# Shaping a nanobody against a stress-response A/B barrel protein

The starting design is a nanobody that rests a row of CDR2 phenylalanines against a strand and the neighbouring helices of its target, a stress-response A/B barrel domain-containing protein from Actinomycetes. All structures here are predicted, and the binding outcomes are computed from them rather than measured.

Target sequence: MIVNLLRFRFRDDVTEAGRDAVLAAMRRTAGVESAAFGTVGRDLGDPAEGYTHAYCVGVADIAALERYLHDPVHLAGDDVILPSLARLSAVRFTDDADPETGAKMGELVRAKLEKYPDWERQLKAIPA

Starting nanobody: QVQLVESGGGLVQVGGSLRLSCVVSGSISNFNDIGWYRQAPGKRREMVADIFFFYFPGYAGSVKGRFTISRDNAKKTSYLQMNNVKPEDTGVYYCRLKGEGDYWGQGTQVTVSS

Predicted complex (target, then binder):
């Protein structure tokens, strides 16, 4: 199992309808075939950290991760999601015993960055 | 304006270690995307290591297991730890910050000698 946990906050100029559209897109992404589980909701952590929401997805293995990263639902969802974010962070973990899992994941993400320049640009425009 | 300043280059023996630093100054909102590139004489500049989206390091195959990229967000500094260096690691090492703009440092020379 490989887990990706995102924490985020919307830009102040995003309307309530805009936030609802982003959360709906995230629910669709969390429900793709390659996702073993996924959810999105309110961040219950310390508000001083600057996040209001969290997204979590788990994939079974590296092969599932590759299908997840390139899923058309995921890619189309990100066109709605990424422009709306004022802050985004990620924590990643695995219970896979293979010591190369982290390196393999890194290779897949780099390949995605190279393949989809618009996705890369949108993601890198989000403030740290 | 964003500026990048590399340091820590120099002469190192084959099998030795060296740590490069890249300090980023100016107003930055996208320090999440910083990397190290190198250029050997007569060759194209190539990626060595990067950190994408907080803490997601990637490495060129030629340096995996020998080099480690890290960063200190509080100091706006990226590090490249070079271990077990080889003659083919010789070159000018550049840090790069990619975001709304594309910024490069001036480069720091690394020379691996026997």
């Amino acid at each position: 199992m490989i887990v990706n946990l995102l924490r985020f906050r919307f830009r102040d100029d995003v309307t309530e309808a805009g936030r609802d559209a982003v959360l709906a897109a995230m629910r669709r992404t969390a429900g793709v075939e390659s996702a073993a589980f996924g959810t999105v909701g309110r961040d219950l952590g310390d508000p001083a950290e600057g996040y209001t929401h969290a997204y979590c997805v788990g994939v079974a293995d590296i092969a599932a991760l590759e299908r997840y990263l390139h899923d058309p639902v995921h890619l189309a969802g990100d066109d709605v999601i990424l422009p709306s974010l004022a802050r985004l962070s990620a924590v990643r973990f695995t219970d896979d015993a293979d010591p190369e899992t982290g390196a393999k994941m890194g290779e897949l993400v780099r390949a995605k960055l190279e393949k989809y320049p618009d996705w890369e640009r949108q993601l890198k425009a989000i403030p740290a | 304006q964003v500026q990048l300043v590399e340091s820590g280059g120099g002469l190192v023996q084959v099998g030795g270690s060296l740590r490069l630093s890249c300090v980023v100054s100016g107003s930055i909102s996208n320090f999440n995307d910083i990397g190290w590139y190198r250029q050997a004489p007569g060759k194209r500049r190539e990626m060595v290591a990067d950190i994408f989206f907080f803490y997601f390091p990637g490495y060129a195959g030629s340096v995996k297991g020998r080099f480690t990229i890290s960063r200190d967000n509080a100091k706006k500094t990226s590090y490249l730890q070079m271990n077990n260096v080889k003659p083919e690691d010789t070159g000018v090492y550049y840090c790069r910050l990619k975001g709304e703009g594309d910024y490069w440092g001036q480069g720091t020379q690394v020379t691996v000698s026997s």

Numbering is sequential along each chain and follows no antibody scheme. The binder's Phe54 lies on the target strand at Leu88 and Ser89, while Phe52, Phe53 and Phe56 cover target Arg92 and a largely nonpolar helical surface. Around this patch, binder Asp33, Lys64 and Lys98 form salt bridges with target Lys124, Glu107 and Glu120, respectively. Each variant is built on and compared with the best design so far, called the reference.

## 1. Positions 52 and 56

The replacements are phenylalanine 52 to tryptophan and phenylalanine 56 to isoleucine. Phe52 rests on target Val109 and Leu113, and Phe56 on Arg92, Met105, Gly106 and Val109.

With both in place, predicted binding falls, and the reference stays. The variant cannot be placed reliably on the target. A bulkier ring may crowd the helix, or a short branched side chain may cover it poorly.

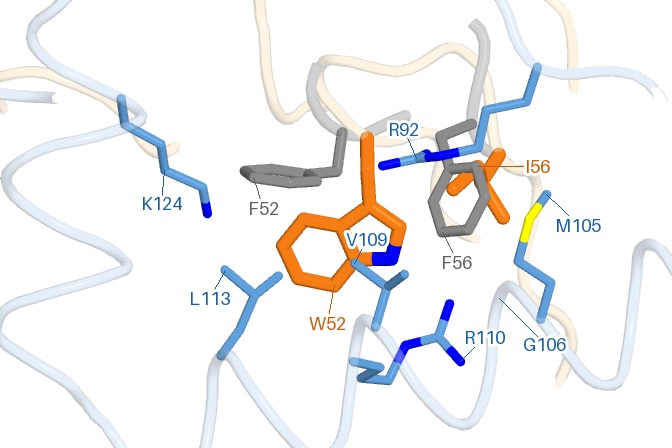
Phenylalanine 52 to tryptophan and phenylalanine 56 to isoleucine, with old side chains gray, new ones orange and target residues, including Met105, Val109 and Leu113, blue. Each close-up shows one of several predicted models, with close polar atoms joined by dashes; the text goes by what most predictions agree on, which may be fewer bonds.

## 2. Positions 29, 54, 56 and 58

This variant takes serine 29 to phenylalanine, phenylalanine 54 to tyrosine, phenylalanine 56 to valine and glycine 58 to serine. Ser29 grazes the target's tail, Ile126 to Ala128, and Gly58 grazes Arg110, while the two rings cover strand and helix.

According to the prediction, the binder holds the target less well, so the set is dropped. No dependable pose emerges. Losing the ring at 56 is again a suspect, though nothing isolates it.

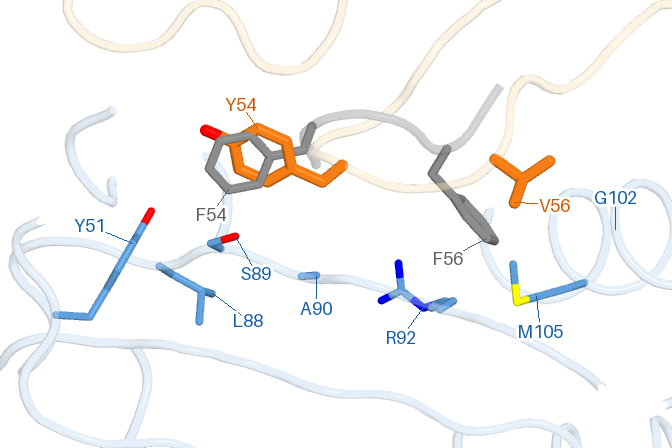
Phenylalanine 54 to tyrosine and phenylalanine 56 to valine, with target Leu88, Ser89, Arg92 and Met105.

## 3. Position 98

The only replacement is lysine 98 to arginine, in CDR3, where the lysine pairs with target Glu120.

Computed affinity is higher, and this becomes the reference. Oddly, the modelled arginine gives up the salt bridge and sits near the like-charged target Lys124. The benefit may come through CDR1, where Ser29 now leans on Lys124, and Ser29 and Asn32 hydrogen-bond to the target backbone at Leu123 and Lys124, respectively.

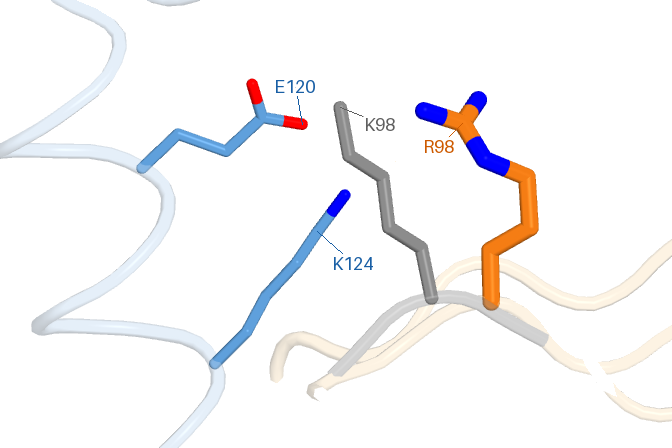
Lysine 98 to arginine, with target Glu120 and Lys124.

## 4. Position 29

Next comes serine 29 to asparagine. The serine hydrogen-bonds to the backbone of target Leu123 and Ile126 and touches Lys124.

Predicted affinity is compromised, and the serine stays. The pose is uncertain, but in this setting a longer amide may not reproduce the bonds of the compact hydroxyl.

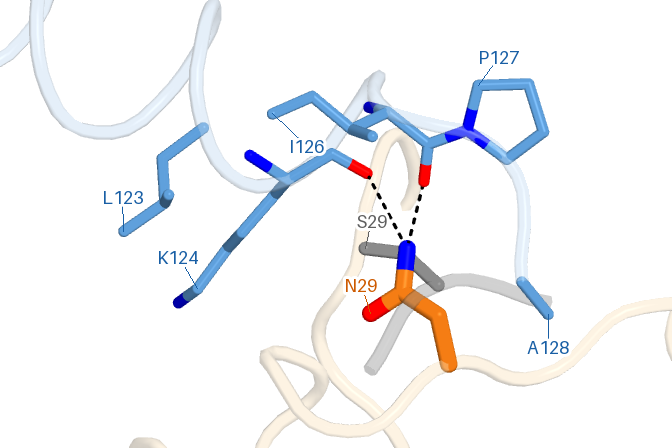
Serine 29 to asparagine, with target Leu123, Lys124 and Ile126.

## 5. Positions 29, 32 and 55

Serine 29 to asparagine now comes with asparagine 32 to aspartate and tyrosine 55 to asparagine. Ser29 and Asn32 bond to the target backbone around Lys124, and Tyr55 only brushes Ala90.

With these three in place, predicted binding rises, and all carry forward. Asn29 rests on target Pro127, Asp32 brushes Lys124 and Asn55 brushes Arg92. The binder's backbone gains a hydrogen bond from Phe53 to target Arg92 and loses one from Ile28 to Ala128. Since Asn29 alone is unfavourable, its companions presumably offset it or change how it sits.

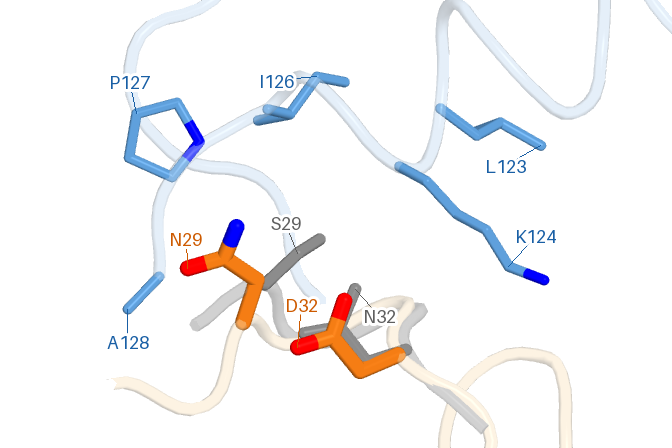
Serine 29 to asparagine and asparagine 32 to aspartate, with target Lys124 and Pro127.

## 6. Positions 33, 54 and 99

Here we have aspartate 33 to tyrosine, phenylalanine 54 to glutamine and glycine 99 to leucine. Asp33 pairs with target Lys124, which Gly99 grazes, and Phe54 lies on Ser89 and Ala90.

The prediction makes this binder far worse at holding the target, and it is set aside. There is no trustworthy pose, but removing a salt bridge and a packing ring together plausibly weakens two parts of the interface.

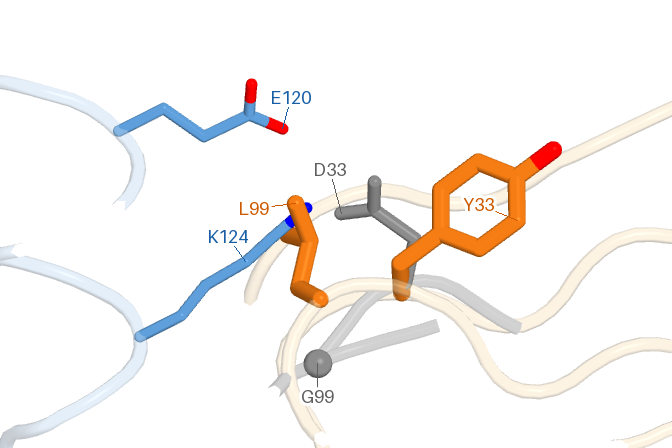
Glycine 99 to leucine and aspartate 33 to tyrosine, laid onto the earlier design's pose, with target Glu120 and Lys124.

## 7. Positions 53 and 55

The replacements are phenylalanine 53 to tyrosine and asparagine 55 to aspartate. Phe53 sits against target Arg92, Val109, Trp119 and Leu123, and Asn55 just reaches Arg92.

Modelled affinity is higher than for the reference, and both are kept. Tyr53 retains the three hydrophobic partners, while Asp55 forms a salt bridge with Arg92. That charge pair is an appealing explanation, although the tyrosine may also contribute.

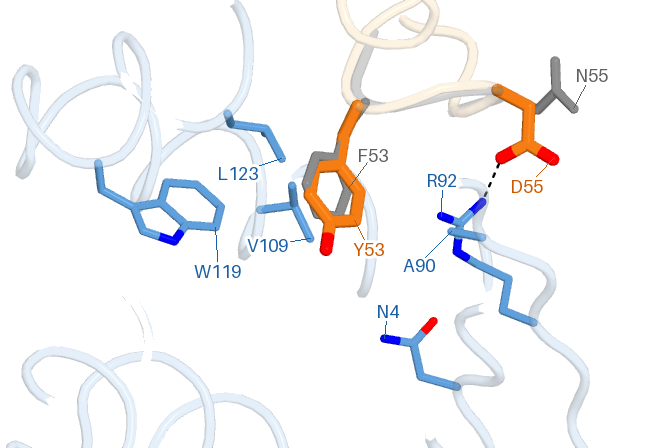
Phenylalanine 53 to tyrosine and asparagine 55 to aspartate, with target Arg92, Val109, Trp119 and Leu123.

## 8. Positions 28, 53, 55 and 100

This variant combines isoleucine 28 to leucine, tyrosine 53 to phenylalanine, aspartate 55 to asparagine and glutamate 100 to glycine. Ile28 has no steady partner, Tyr53 and Asp55 sit as just described, and Glu100 touches target Ala125.

Predicted affinity is severely compromised, so the reference stands. Phe53 still packs and Leu28 grazes target Ala128, but positions 55 and 100 lose contact. Also gone are the reference's links from binder Asn30 to target Leu88 and from Arg98 to Glu120. These losses seem to outweigh extra packing by binder Phe31 and Phe54.

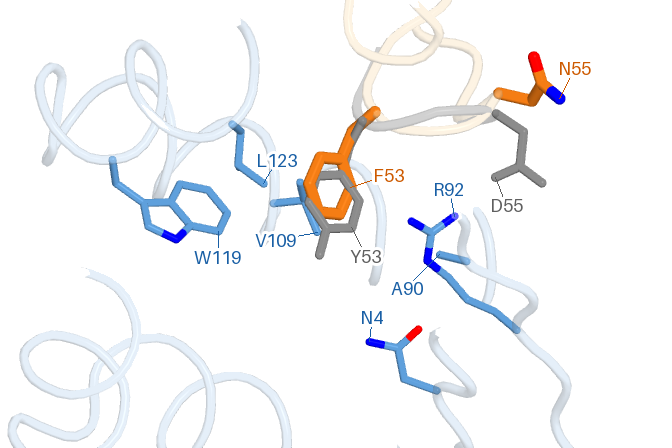
Tyrosine 53 to phenylalanine and aspartate 55 to asparagine, with target Arg92, Val109 and Trp119.

## 9. Positions 30, 57, 99 and 100

The changes are asparagine 30 to proline, proline 57 to threonine, glycine 99 to serine and glutamate 100 to leucine. Asn30 bonds to the backbone of target Leu88 and touches Ala128, and Pro57 has no steady partner. Gly99 grazes Lys124, and Glu100 meets Ala125.

With these in place, predicted binding rises, giving a new reference. Leu100 covers target Lys124 and Ala125, while Pro30, Thr57 and Ser99 make little or no contact. Binder Phe31 moves from target Leu88 to Lys124, and Asn29 shifts its backbone partner from Lys124 to Ile126 and meets Ala128. Better nonpolar packing at the helix end may explain the gain, which comes despite Asp55 losing its salt bridge.

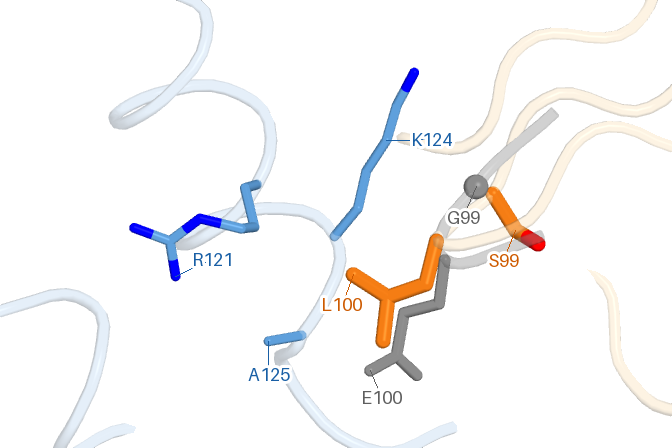
Glutamate 100 to leucine and glycine 99 to serine, with target Arg121, Lys124 and Ala125.

## 10. Positions 29, 32, 50 and 54

This variant takes asparagine 29 to tyrosine, aspartate 32 to tryptophan, aspartate 50 to glutamate and phenylalanine 54 to glutamine. Asn29 holds the target's tail, Asp32 brushes Lys124, Asp50 pairs with Arg110, and Phe54 covers Leu88 to Ala90 while its backbone bonds to Arg92.

The binder is predicted to hold the target far less well, and nothing is kept. The pose shifts. Glu50 preserves the salt bridge, but Tyr29 and Gln54 only skim the surface and Trp32 finds no steady partner. A looser grip on both strand and tail is the likely cost.

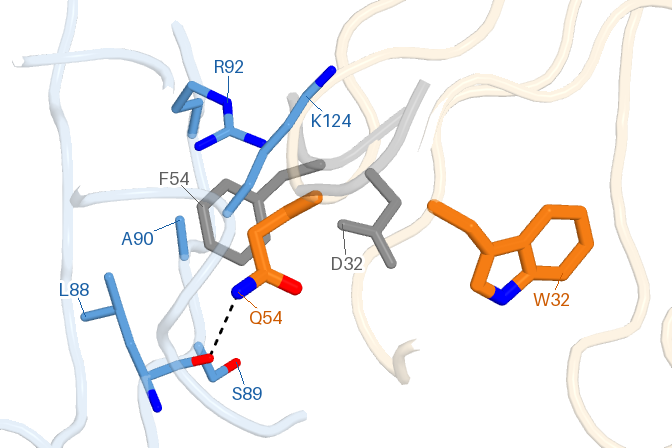
Phenylalanine 54 to glutamine and aspartate 32 to tryptophan, with target Leu88, Ala90, Arg92 and Lys124.

## 11. Position 29

The single replacement is asparagine 29 to tryptophan. The asparagine hydrogen-bonds to the backbone of target Ile126 and rests on Ala128.

Computed affinity is much lower, so Asn29 remains. The indole lies on target Pro127 and Ala128 without that hydrogen bond, and binder Phe31 picks up Leu88. Added bulk is apparently a poor substitute for a small polar group here.

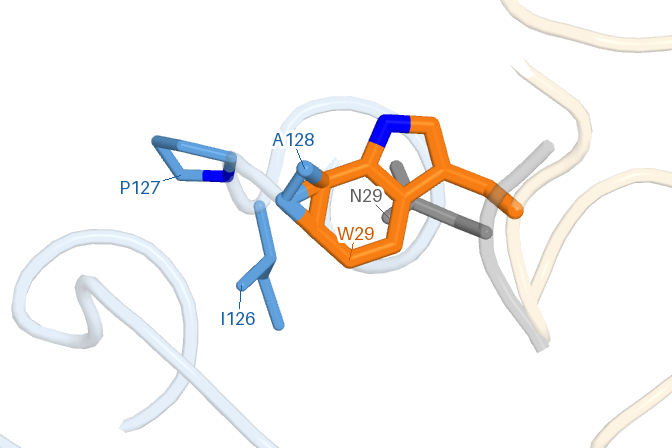
Asparagine 29 to tryptophan, with target Ile126, Pro127 and Ala128.

## 12. Positions 31, 32, 52 and 98

Here we have phenylalanine 31 to leucine, aspartate 32 to asparagine, phenylalanine 52 to glutamate and arginine 98 to serine. Phe31 covers target Leu123, Lys124 and Ile126, and Phe52 covers Gly106, Val109 and Arg110. Arg98 pairs with Glu120 and makes a backbone hydrogen bond to Lys124, which Asp32 grazes.

Predicted affinity is badly compromised, and the variant is dropped. With no reliable pose, we can only infer that an acid against target Val109, or losing the arginine's bonds, is costly.

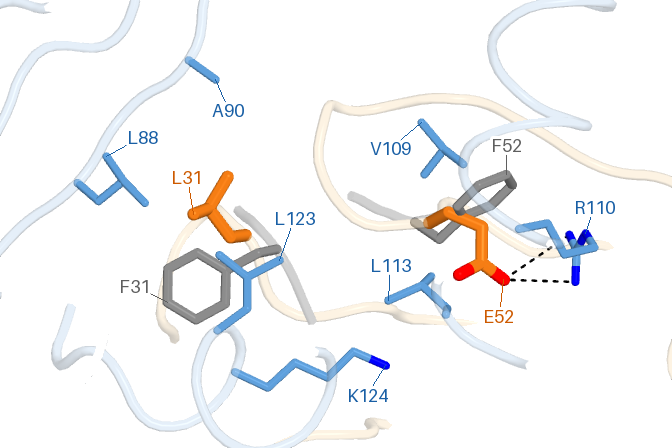
Phenylalanine 31 to leucine and phenylalanine 52 to glutamate, with target Val109, Arg110, Leu123 and Lys124.

## 13. Positions 31 and 54

The replacements are phenylalanine 31 to valine and phenylalanine 54 to proline. These rings cover the target's helix end and strand, respectively.

With both in place, predicted binding falls steeply, and the rings stay. Val31 no longer reaches target Ile126. Pro54 loses Leu88, Ser89 and the backbone bond to Arg92, and binder Tyr53 and Arg98 also shed contacts. The smaller side chains probably cover too little, and proline may additionally constrain the loop.

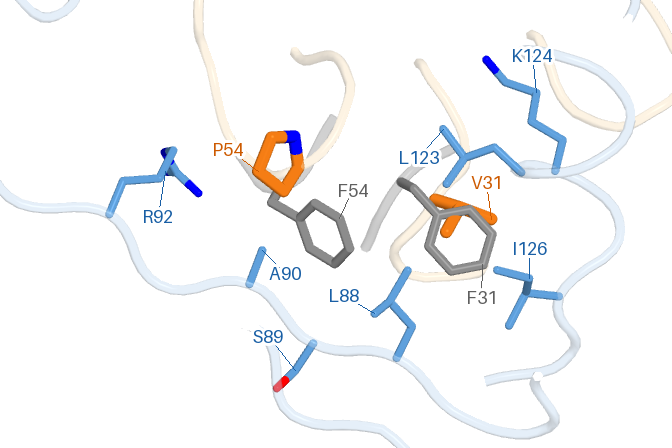
Phenylalanine 54 to proline and phenylalanine 31 to valine, with target Leu88, Arg92, Leu123 and Ile126.

## 14. Positions 31, 50 and 52

This variant takes phenylalanine 31 to tyrosine, aspartate 50 to isoleucine and phenylalanine 52 to leucine. Phe31 sits by target Leu123, Asp50 pairs with Arg110, and Phe52 spans Gly106, Val109 and Arg110.

According to the prediction, the hold on the target is far weaker, leaving the reference unchanged. Tyr31 actually adds target Leu88 and a hydrogen bond to the Pro127 backbone, and Leu52 trades Gly106 for Leu113. However, Ile50 loses the salt bridge and binder Asn29 its bond to Ile126, which may account for the decline.

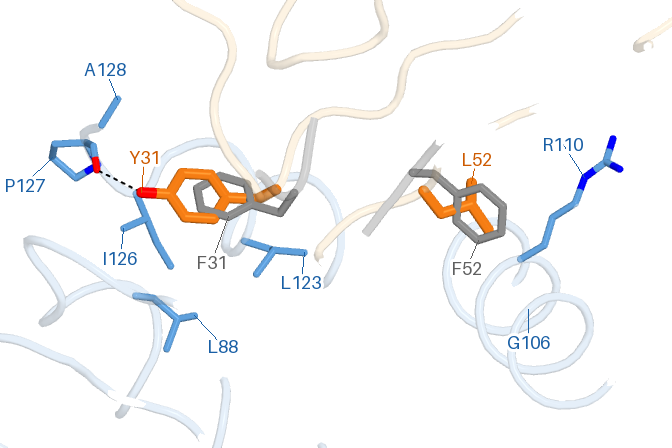
Phenylalanine 31 to tyrosine and phenylalanine 52 to leucine, with target Leu88, Arg110, Ile126 and Pro127.

## 15. Positions 33, 56 and 58

The changes are aspartate 33 to arginine, phenylalanine 56 to glutamate and glycine 58 to aspartate. Asp33 pairs with target Lys124 close to Glu120, Phe56 covers the patch around Met105, and Gly58 grazes Arg110.

Modelled affinity is far below that of the reference, which is retained. The variant has no well-defined pose. Arg33 might suit target Glu120 but repel Lys124, and Glu56 would put charge on a mostly nonpolar surface.

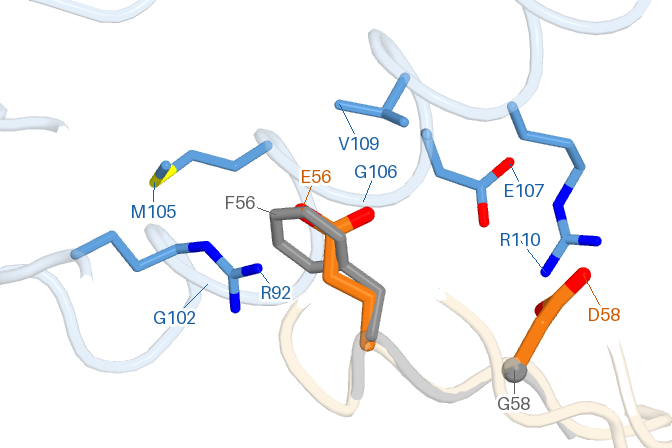
Phenylalanine 56 to glutamate and glycine 58 to aspartate, laid onto the earlier design's pose, with target Met105, Val109 and Arg110.

## 16. Positions 50, 53, 54 and 56

This variant takes aspartate 50 to serine, tyrosine 53 to histidine, phenylalanine 54 to tyrosine and phenylalanine 56 to tryptophan. Asp50 pairs with target Arg110, and the three rings cover the strand and both helices.

Predicted affinity is heavily compromised, and none is adopted. No credible pose shows why. The lost charge may matter, or the surface may need particular ring shapes.

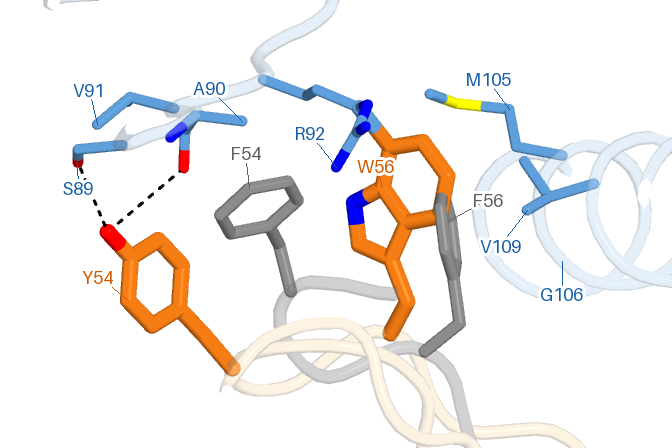
Phenylalanine 56 to tryptophan and phenylalanine 54 to tyrosine, with target Ser89, Arg92, Met105 and Val109.

## What this target wants from a binder

The best design is variant 9, which also carries the replacements of variants 3, 5 and 7. It is predicted to bind far better than the start, with a confidently modelled interface.

Final nanobody: QVQLVESGGGLVQVGGSLRLSCVVSGSINPFDDIGWYRQAPGKRREMVADIFYFDFTGYAGSVKGRFTISRDNAKKTSYLQMNNVKPEDTGVYYCRLRSLGDYWGQGTQVTVSS

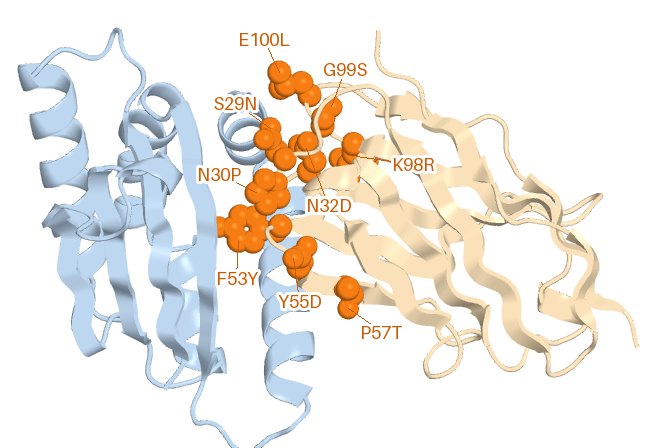
The whole final complex, with the target pale blue, the binder pale orange and side chains that differ from the start as orange spheres.

The predictions favor an aromatic CDR2 core: Phe52 and Phe56 on the target helix around Val109, Tyr53 against Trp119 and Leu123, and Phe54 along the strand, with backbone hydrogen bonds from 53 and 54 to target Arg92. Near the target's C-terminus they favor nonpolar Phe31 and Leu100 against Lys124, and a small polar residue at 29 that can bond to the tail's backbone. Around the rim, binder Asp33, Asp50 and Arg98 complement target Lys124, Arg110 and Glu120, respectively.

The predictions disfavor a bulky ring at 29, along with variants that shrink or charge the core rings or strip away those rim charges. Most replacements come in groups, so only the preferences at 29 and 98 rest on isolated changes, and even position 29 depends on the residues that accompany it.